# A nanobody against a Deinococcus DUF4258 protein

A phenylalanine in a loop between a helix and a strand is the landmark of this site on the DUF4258 domain-containing protein from Deinococcus. The starting nanobody gathered several side chains around its ring. Complexes of target and binder were modelled, so every structure and binding outcome here is a prediction, not a measurement.

Target sequence: MNAAFDFTTEAVLDWEIEQIHRALDQGQLLFSRHALNELFNDALTEDEALDAISFYDHVSKDFPNNEQGRAAGINFEQTVERGTLRVKVGWRGNYLVITSMIL

Starting nanobody: QVQLQESGGGLVQAGSSLRLACAATGSVSSIRTIGWYRQAPGKQRGMVAIINSFGRTKYADSVKGRFTISRDNAKNTVYLQMNSLKPEDTATYYCHAATISTGYRSSPGERYWGQGTQVTVSS

Folding the sequences together gives this model.
């Protein structure tokens, strides 16, 4: 099992998405405290976040960047009635975690 | 390039069942989400049921428990089993596919529509 993303390419690779979807399937995809606060503040549900990861329109890879304060992760974007939901998944230790959600 | 061909529509009595099929051809390995939308005259096209490449499904509230989407990967075909049909289900049903989007410029992925198949449910 690879507990990291591939930073030799900007492309989001199938196995990176498969790891995230497998964690989702097994109930092992966690929410950070920050992501839970964003759900509450934007009147979003956990199901809406999981839907974006499942039925995304667009994915992108965030490389870590200390100068910009950007953590590594995969962004899943879904166009919904209220706008575009962007859900970011990253590694925290050996766990995949939804680290942010922006509507 | 993806082409979608719907079949299985028709005129049925309320309470009846129908099974729609959508055969996908072309660059089918790039499809990540495929499913069904419907549009009644004077209404906006709305999602009915979709399934992703990992087998997860999503349904409109109005069809939950009555409709089932499934996929046969060997035939690159998606089915919509429609049970307990109501006059309110009368619409043109369109197959829709969205392809993979990665971080590249070209686009967030391509979207493809079939030509539609009519479902009419009489009371």
């Amino acid at each position: 099992m690879n507990a990291a993303f591939d930073f030799t390419t900007e492309a989001v690779l199938d196995w990176e998405i498969e790891q995230i979807h497998r964690a989702l399937d097994q109930g092992q995809l966690l929410f950070s405290r920050h992501a839970l606060n964003e759900l509450f503040n934007d009147a979003l549900t956990e199901d809406e976040a999981l839907d974006a990861i499942s039925f995304y329109d667009h994915v992108s890879k965030d490389f870590p960047n200390n100068e910009q304060g950007r953590a590594a992760g995969i962004n899943f974007e879904q166009t919904v009635e209220r706008g575009t939901l962007r859900v970011k998944v990253g590694w925290r230790g050996n766990y995949l975690v939804i680290t942010s959600m922006i509507l | 390039q993806v082409q979608l061909q719907e079949s299985g529509g028709g005129l049925v009595q309320a309470g009846s069942s129908l099974r729609l099929a959508c055969a996908a051809t072309g660059s089918v390995s790039s499809i990540r989400t495929i499913g069904w939308y419907r549009q009644a005259p004077g209404k906006q096209r709305g999602m009915v049921a979709i399934i992703n490449s990992f087998g997860r499904t999503k349904y409109a509230d109005s069809v939950k428990g009555r409709f089932t989407i499934s996929r046969d990967n060997a035939k690159n075909t998606v089915y919509l089993q429609m049970n307990s049909l109501k006059p309110e289900d009368t619409a043109t049903y369109y197959c829709h596919a969205a392809t993979i989007s990665t971080g590249y410029r070209s686009s967030p992925g391509e979207r493809y529509w079939g030509q539609g198949t009519q479902v009419t449910v009489s009371s």

Numbering is sequential along each chain, with no antibody scheme applied.

That phenylalanine, target F55, was contacted by binder T33 in CDR1 and by I50, N52 and K58 in CDR2. Binder F54 and R56 lay against a target helix spanning I17 to D25, while CDR3 reached the target strand at D57 and H58. Each trial mutated the parent, meaning the best design up to that point, and was compared with it.

## Trial 1: S101E+G103R

In CDR3, binder S101 hydrogen-bonded to target H58, and G103 grazed the strand from H58 to S60. The predicted effect was negative, and the parent stayed. The variant could not be placed reliably. Two long, charged side chains may have crowded the strand, but their effects could not be separated.

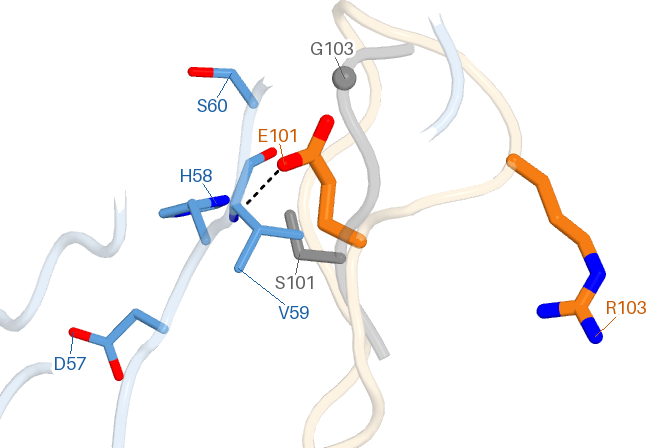
S101E+G103R near target D57 to S60, with old side chains in gray, new ones in orange and target residues in blue. In every panel, a dashed line is a polar contact in that particular model; only those that persist from model to model count as bonds in the text.

## Trial 2: R32F+S101P

Binder R32, in CDR1, brushed target Y56, while S101 held its hydrogen bond to H58. The pair was predicted to impair binding and was dropped. No dependable complex emerged. Proline lacks serine's hydroxyl and restricts the backbone, though losing the charge at 32 could also have mattered.

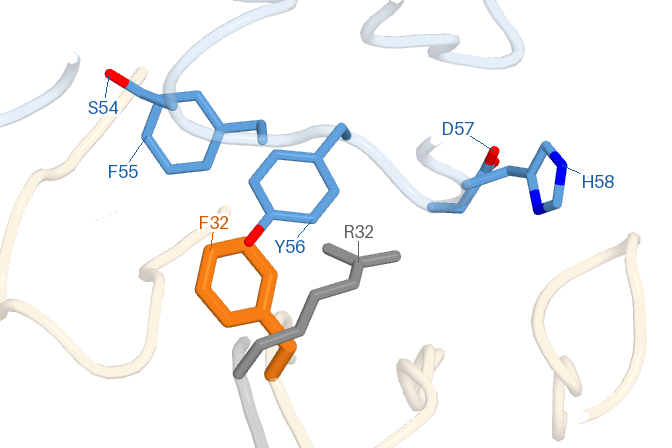
R32F beside target F55, Y56 and D57.

## Trial 3: I51T+F54D

In CDR2, binder I51 made marginal contact with target F55, and binder F54 rested against target I17, E18 and H21. Predicted affinity was lower, so neither mutation was kept. The binding geometry became uncertain. Aspartate would plausibly be a poor substitute for the ring, offering little packing surface and a negative charge near target E18.

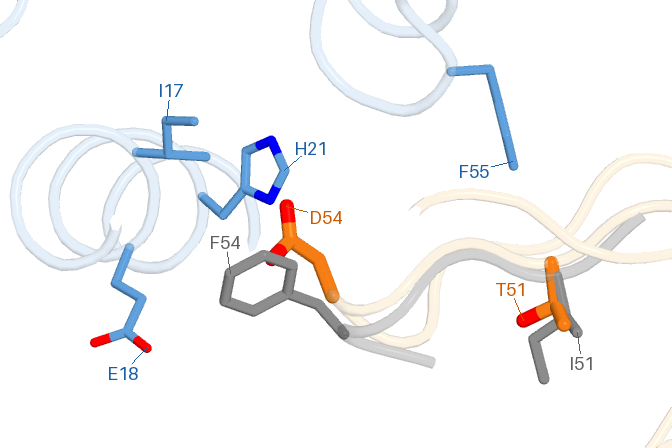
I51T+F54D on the parent's pose, with target I17, E18, H21 and F55.

## Trial 4: R32K+A98K

Binder R32 only skimmed target Y56, and A98 in CDR3 had no consistent partner. The modelled interaction got stronger, and this variant became the parent. K32 remained peripheral, but K98 formed a salt bridge with target D57 and a hydrogen bond to the F55 backbone. Lysine's reach and charge suit both partners, which suggests a reason for the gain, although neither mutation was tested alone.

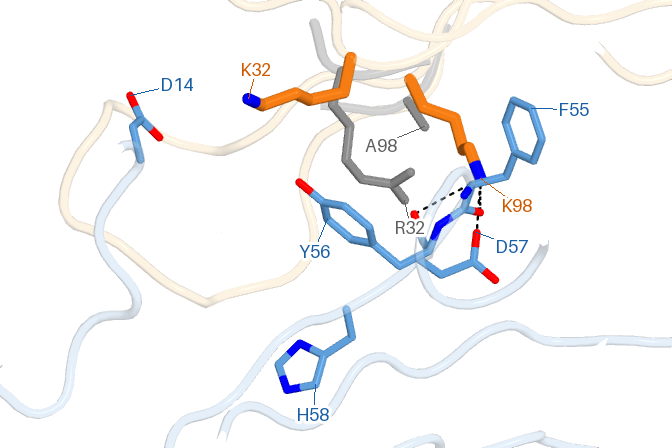
R32K+A98K with target D14, F55, Y56 and D57.

## Trial 5: Y104R+S107V

Both CDR3 residues touched the target lightly, Y104 at A11 and S107 at H58. Together the mutations were predicted to be beneficial, and both were carried forward. R104 made a salt bridge with target E10, while V107 brushed D57 and H58. Binder S101 gained backbone pairing with target V59, and binder S106 a hydrogen bond to target E77. Charge complementarity and a better-seated loop may both have contributed.

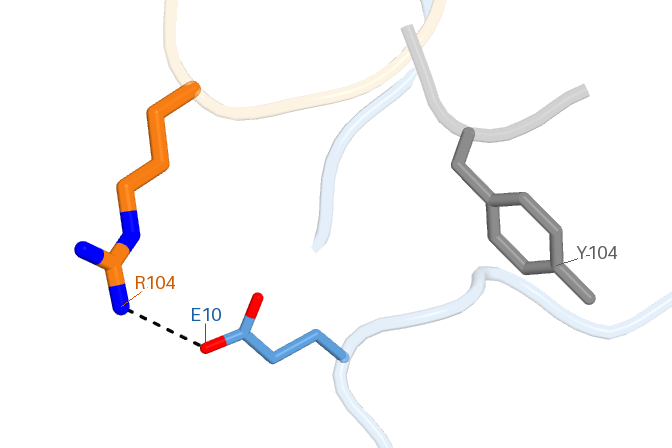
Y104R near target E10, with the earlier binder laid onto the variant's pose.

## Trial 6: T33V+F54H

In this parent, binder T33 just reached target F55, and binder F54 still lay against I17, E18 and H21. The predicted effect was negative, leaving the parent in place. V33 packed against target F55, but H54 kept only faint contact with E18 and H21. The smaller, more polar ring probably gave up more than valine added.

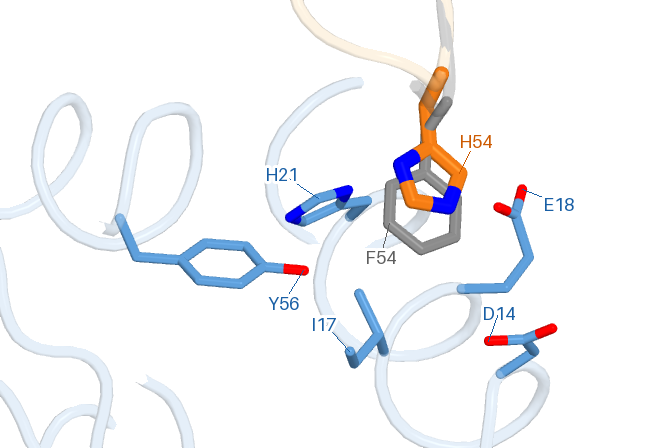
F54H beside target I17, E18 and H21.

## Trial 7: N52Y+S101T

Binder N52 lay against target F55 and hydrogen-bonded to the S54 backbone. Binder S101 paired its backbone with target D57 and V59 and also bonded to H58. Predicted affinity was far lower, and the pair was discarded. The model found no convincing placement. Tyrosine may not fit asparagine's niche, and threonine's branch may have disturbed the strand pairing.

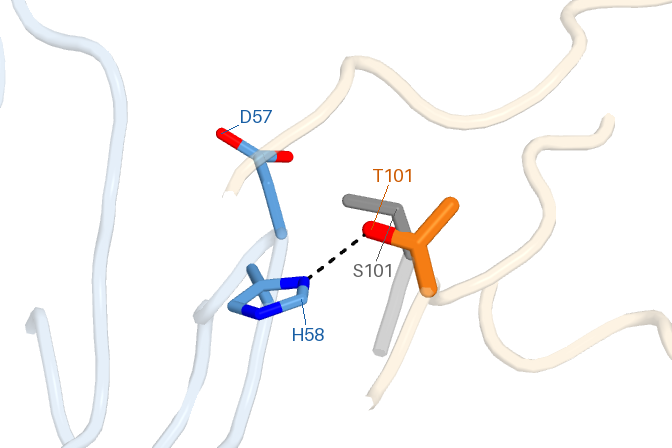
S101T next to target D57 and H58.

## Trial 8: I100Y+S101D

Binder I100 rested on target Y56 and D57, next to S101 and its hydrogen bonds along the strand. These mutations were predicted to impair binding severely and were not retained. With the pose unresolved, the cause was unclear, though a bulkier residue at 100 and an acid near target D57 could each have disrupted this arrangement of CDR3.

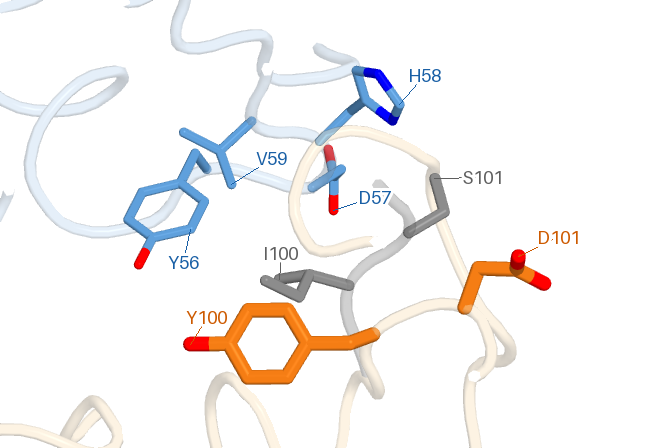
I100Y+S101D on the parent's pose, with target Y56 to V59.

## Trial 9: K98T+V107S

Binder K98 engaged target D57 and the F55 backbone, while V107 grazed D57 and H58. The modelled interaction got weaker, so the parent stood. T98, short and uncharged, lost both the salt bridge and the hydrogen bond, and S107 merely brushed target H58. This fit a useful role for K98, although the reversion at 107 may have shared the cost.

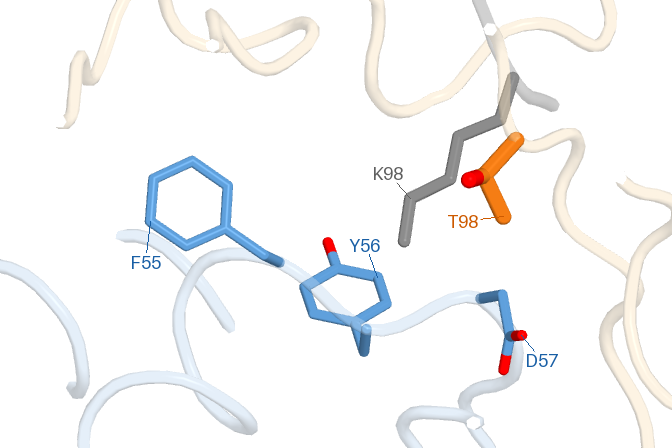
K98T with target F55, Y56 and D57.

## Trial 10: I51L+R56E

Binder I51 sat at the fringe of target F55. Binder R56 lay against target L24, formed a salt bridge with D25 and hydrogen-bonded to S54. The pair was predicted to be neutral and was not adopted. L51 stayed marginal. E56 hydrogen-bonded to target H21 and S54 and packed against H21 and D25, perhaps offsetting the like charge it brought close to D25.

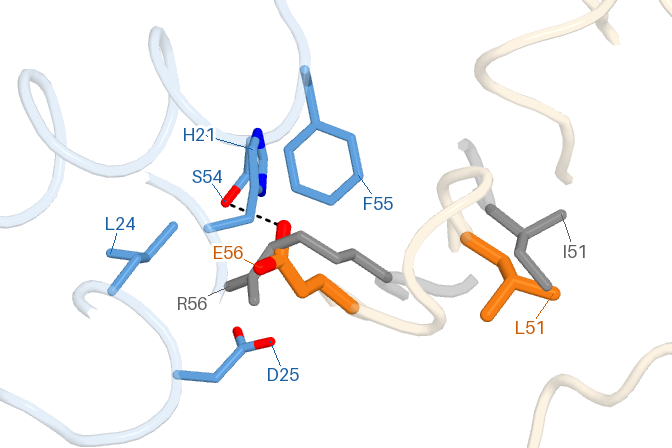
I51L+R56E among target H21, L24, D25, S54 and F55.

## Trial 11: K58E+G103R

Binder K58 leaned on target F55 and D51, forming a salt bridge with the latter, and the G103 backbone hydrogen-bonded to target H58. The predicted effect was strongly negative, and both were rejected. No trustworthy pose remained. Glutamate would be expected to repel target D51, while arginine at 103 may have added crowding.

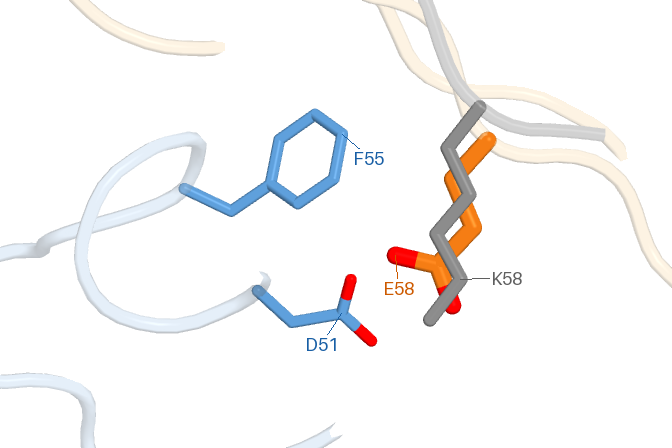
K58E facing target D51 and F55.

## Trial 12: T99R+G103T

In CDR3, binder T99 skimmed target D57, and G103 made its backbone bond to H58. Predicted affinity was lower, and the parent was unchanged. R99 formed no salt bridge with target D57, a reminder that a nearby opposite charge does not guarantee one. T103 lost the hydrogen bond and only grazed target H58 and V59, possibly because the loop needed glycine's flexibility.

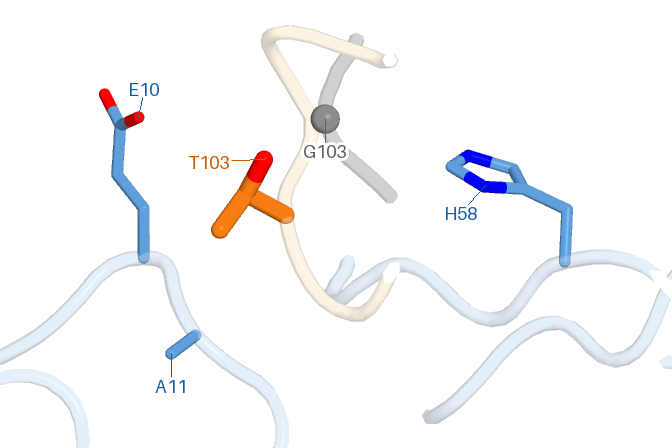
G103T near target E10, A11 and H58.

## Trial 13: G103S

This trial changed only binder G103, whose backbone bonded to target H58. The mutation was predicted to be deleterious and was set aside. S103 kept that bond, but binder S101 lost a hydrogen bond to target H58. Even a small side chain thus carried a cost, suggesting that glycine allowed a loop shape other residues adopt less easily.

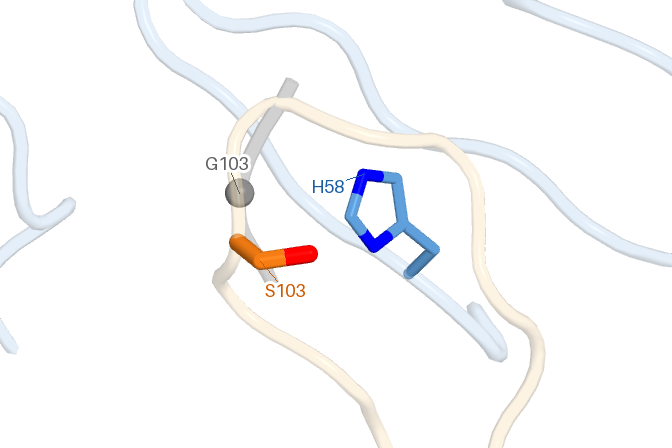
G103S beside target H58.

## Trial 14: G109A

Binder G109, late in CDR3, made slight contact with target D57. Alanine was predicted to improve binding and joined the parent. Its own contact stayed slight, but binder T102 now packed against target A11 and hydrogen-bonded to the V12 and V59 backbones, while binder S106 lost its bond to target E77. The benefit was probably indirect, with alanine narrowing the loop's choice of conformations.

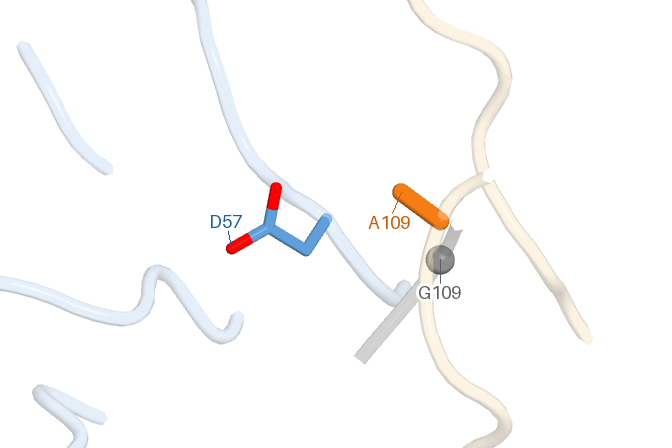
G109A beside target D57.

## Trial 15: S101E+P108D

Binder S101 was hydrogen-bonded along target D57, H58 and V59, whereas P108 had no lasting contact. The modelled interaction got stronger, and the variant became the parent.

The pose shifted. E101 had no stable partner, and D108 now hydrogen-bonded to target H58. Binder T102 gained a hydrogen bond to target D14. Binder R56 traded its salt bridge with target D25 for one with D51 and packed against F55. Binder F54 lost contact with target I17, as did binder I100 with target D57.

S101E had also appeared in trial 1, with the opposite predicted outcome, so its effect may depend on context. Removing proline perhaps let CDR3 meet the strand in a new way, but neither mutation could be credited alone.

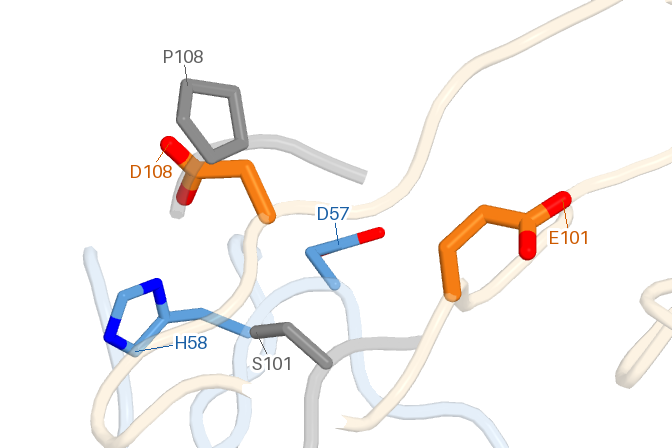
S101E+P108D near target D57 and H58, with the earlier binder laid onto the variant's pose.

## Trial 16: G103Y+S106Y

Binder G103 now paired its backbone with target V12, and S106 hydrogen-bonded to target H58. Predicted affinity fell sharply, so the parent was retained. Both tyrosines lost those bonds and made only glancing contacts. Binder R105 gained a salt bridge with target E10 but lost backbone pairing with K61, and packing by binder R56 and T102 also suffered. The large rings probably displaced the loop.

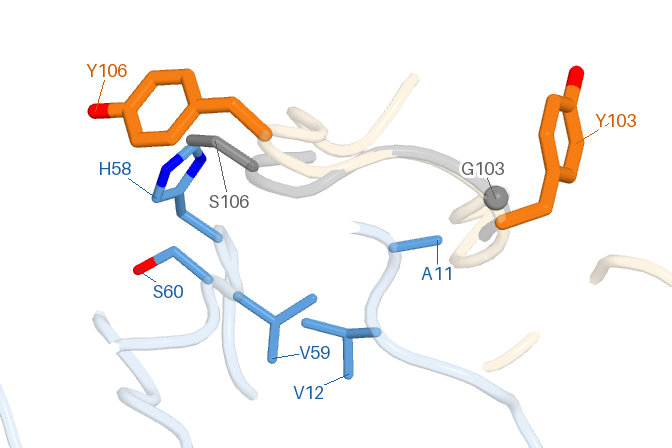
G103Y+S106Y with target A11, V12 and H58 to S60.

## Trial 17: F54Y

Binder F54 lay against target H21 and D25. Predicted affinity was essentially unchanged, and phenylalanine stayed. Y54 packed against target E18 and H21. Alongside the earlier aspartate and histidine variants, this suggested that the helix favors a large aromatic ring, with no evident benefit from a hydroxyl.

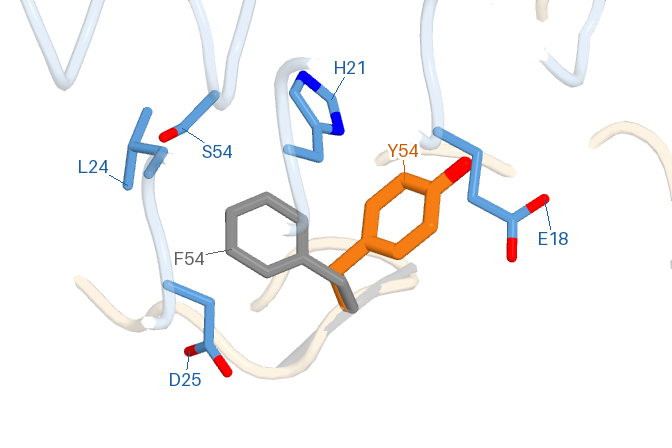
F54Y near target E18, H21 and D25.

## Trial 18: G103P+R105Q

Binder G103 paired with the target V12 backbone, while R105 lay against target E10 and bonded to the K61 backbone. The pair was predicted to be highly deleterious and was dropped. P103, which has no amide hydrogen to donate, lost the pairing and only brushed target A11 to L13. Q105 packed against and hydrogen-bonded to target E10 but lost K61, and binder R56 lost its salt bridge with target D51. Disrupted backbone bonding was a likely cause.

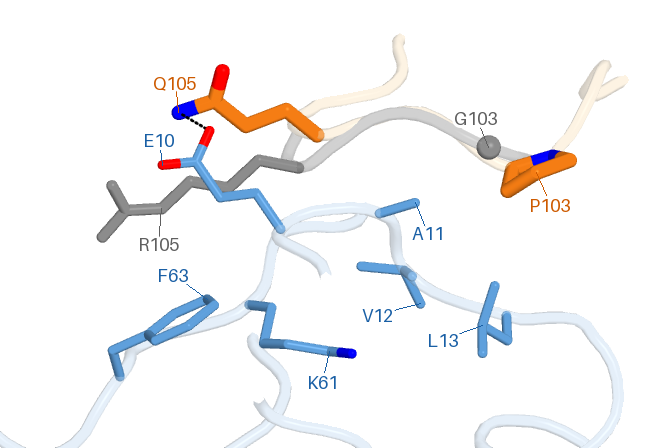
G103P+R105Q with target E10 to L13, K61 and F63.

## Trial 19: T33Q+R104I

Binder T33 rested on target F55, and R104 paired its backbone with target V12. The predicted effect was negative, and neither mutation was kept. Q33 still packed against target F55, but I104 lost the pairing and just grazed A11 and V12. Its branched side chain may have altered the loop's shape, or the positive charge may have been missed near this acidic surface.

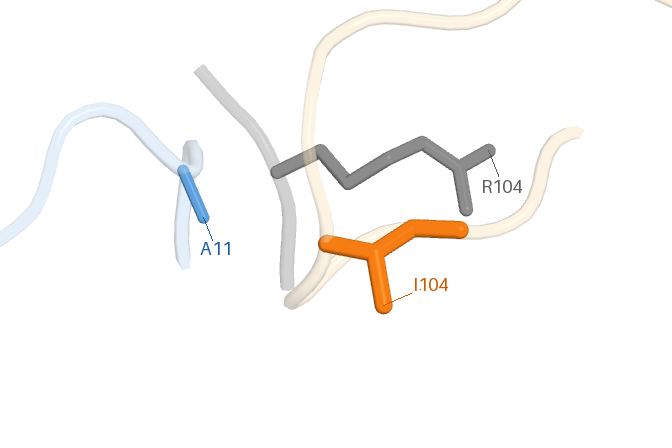
R104I near target A11.

## The final design

The best design came from trial 15 and carried R32K+A98K+S101E+Y104R+S107V+P108D+G109A. Its predicted binding was far stronger than that of the starting nanobody, and its interface was modelled with confidence.

Final sequence: QVQLQESGGGLVQAGSSLRLACAATGSVSSIKTIGWYRQAPGKQRGMVAIINSFGRTKYADSVKGRFTISRDNAKNTVYLQMNSLKPEDTATYYCHAKTIETGRRSVDAERYWGQGTQVTVSS

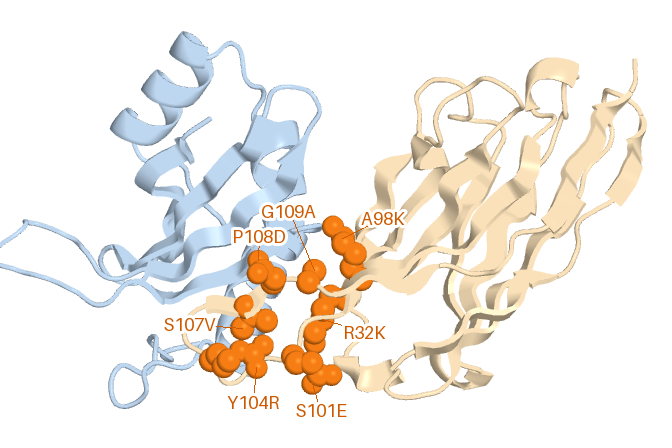
The final complex, with the target in pale blue, the binder in pale orange and side chains that differ from the start as orange spheres.

## What this target wants from a binder

The predictions favored enclosing target F55 with binder T33, I50, N52, R56 and K58, and laying a large aromatic residue at binder position 54, phenylalanine or tyrosine, against target H21.

They also favored positive side chains opposite the target's aspartates. In the final model, binder K32 met target D14, binder R56 met D47 and D51, binder K58 met D51, and binder K98 and R111 met D57. Position 56 had tolerated glutamate in an earlier pose, so not every salt bridge appeared essential.

In CDR3, the models favored a loop able to bond backbone to backbone: binder G103 and R104 with target V12, R105 with K61, V107 with V59, and A109 with D57. Small polar side chains completed the fit, with binder S106 and D108 at target H58 and binder T102 at target D14. Single mutations gave the clearest evidence, favoring glycine at 103 and alanine at 109.

The predictions argued against any tested replacement of G103. More tentatively, because these mutations came in pairs, they disfavored bulky rings at binder positions 52, 100 and 106, aspartate or histidine at 54, an acid at 58, and loss of the lysine at 98.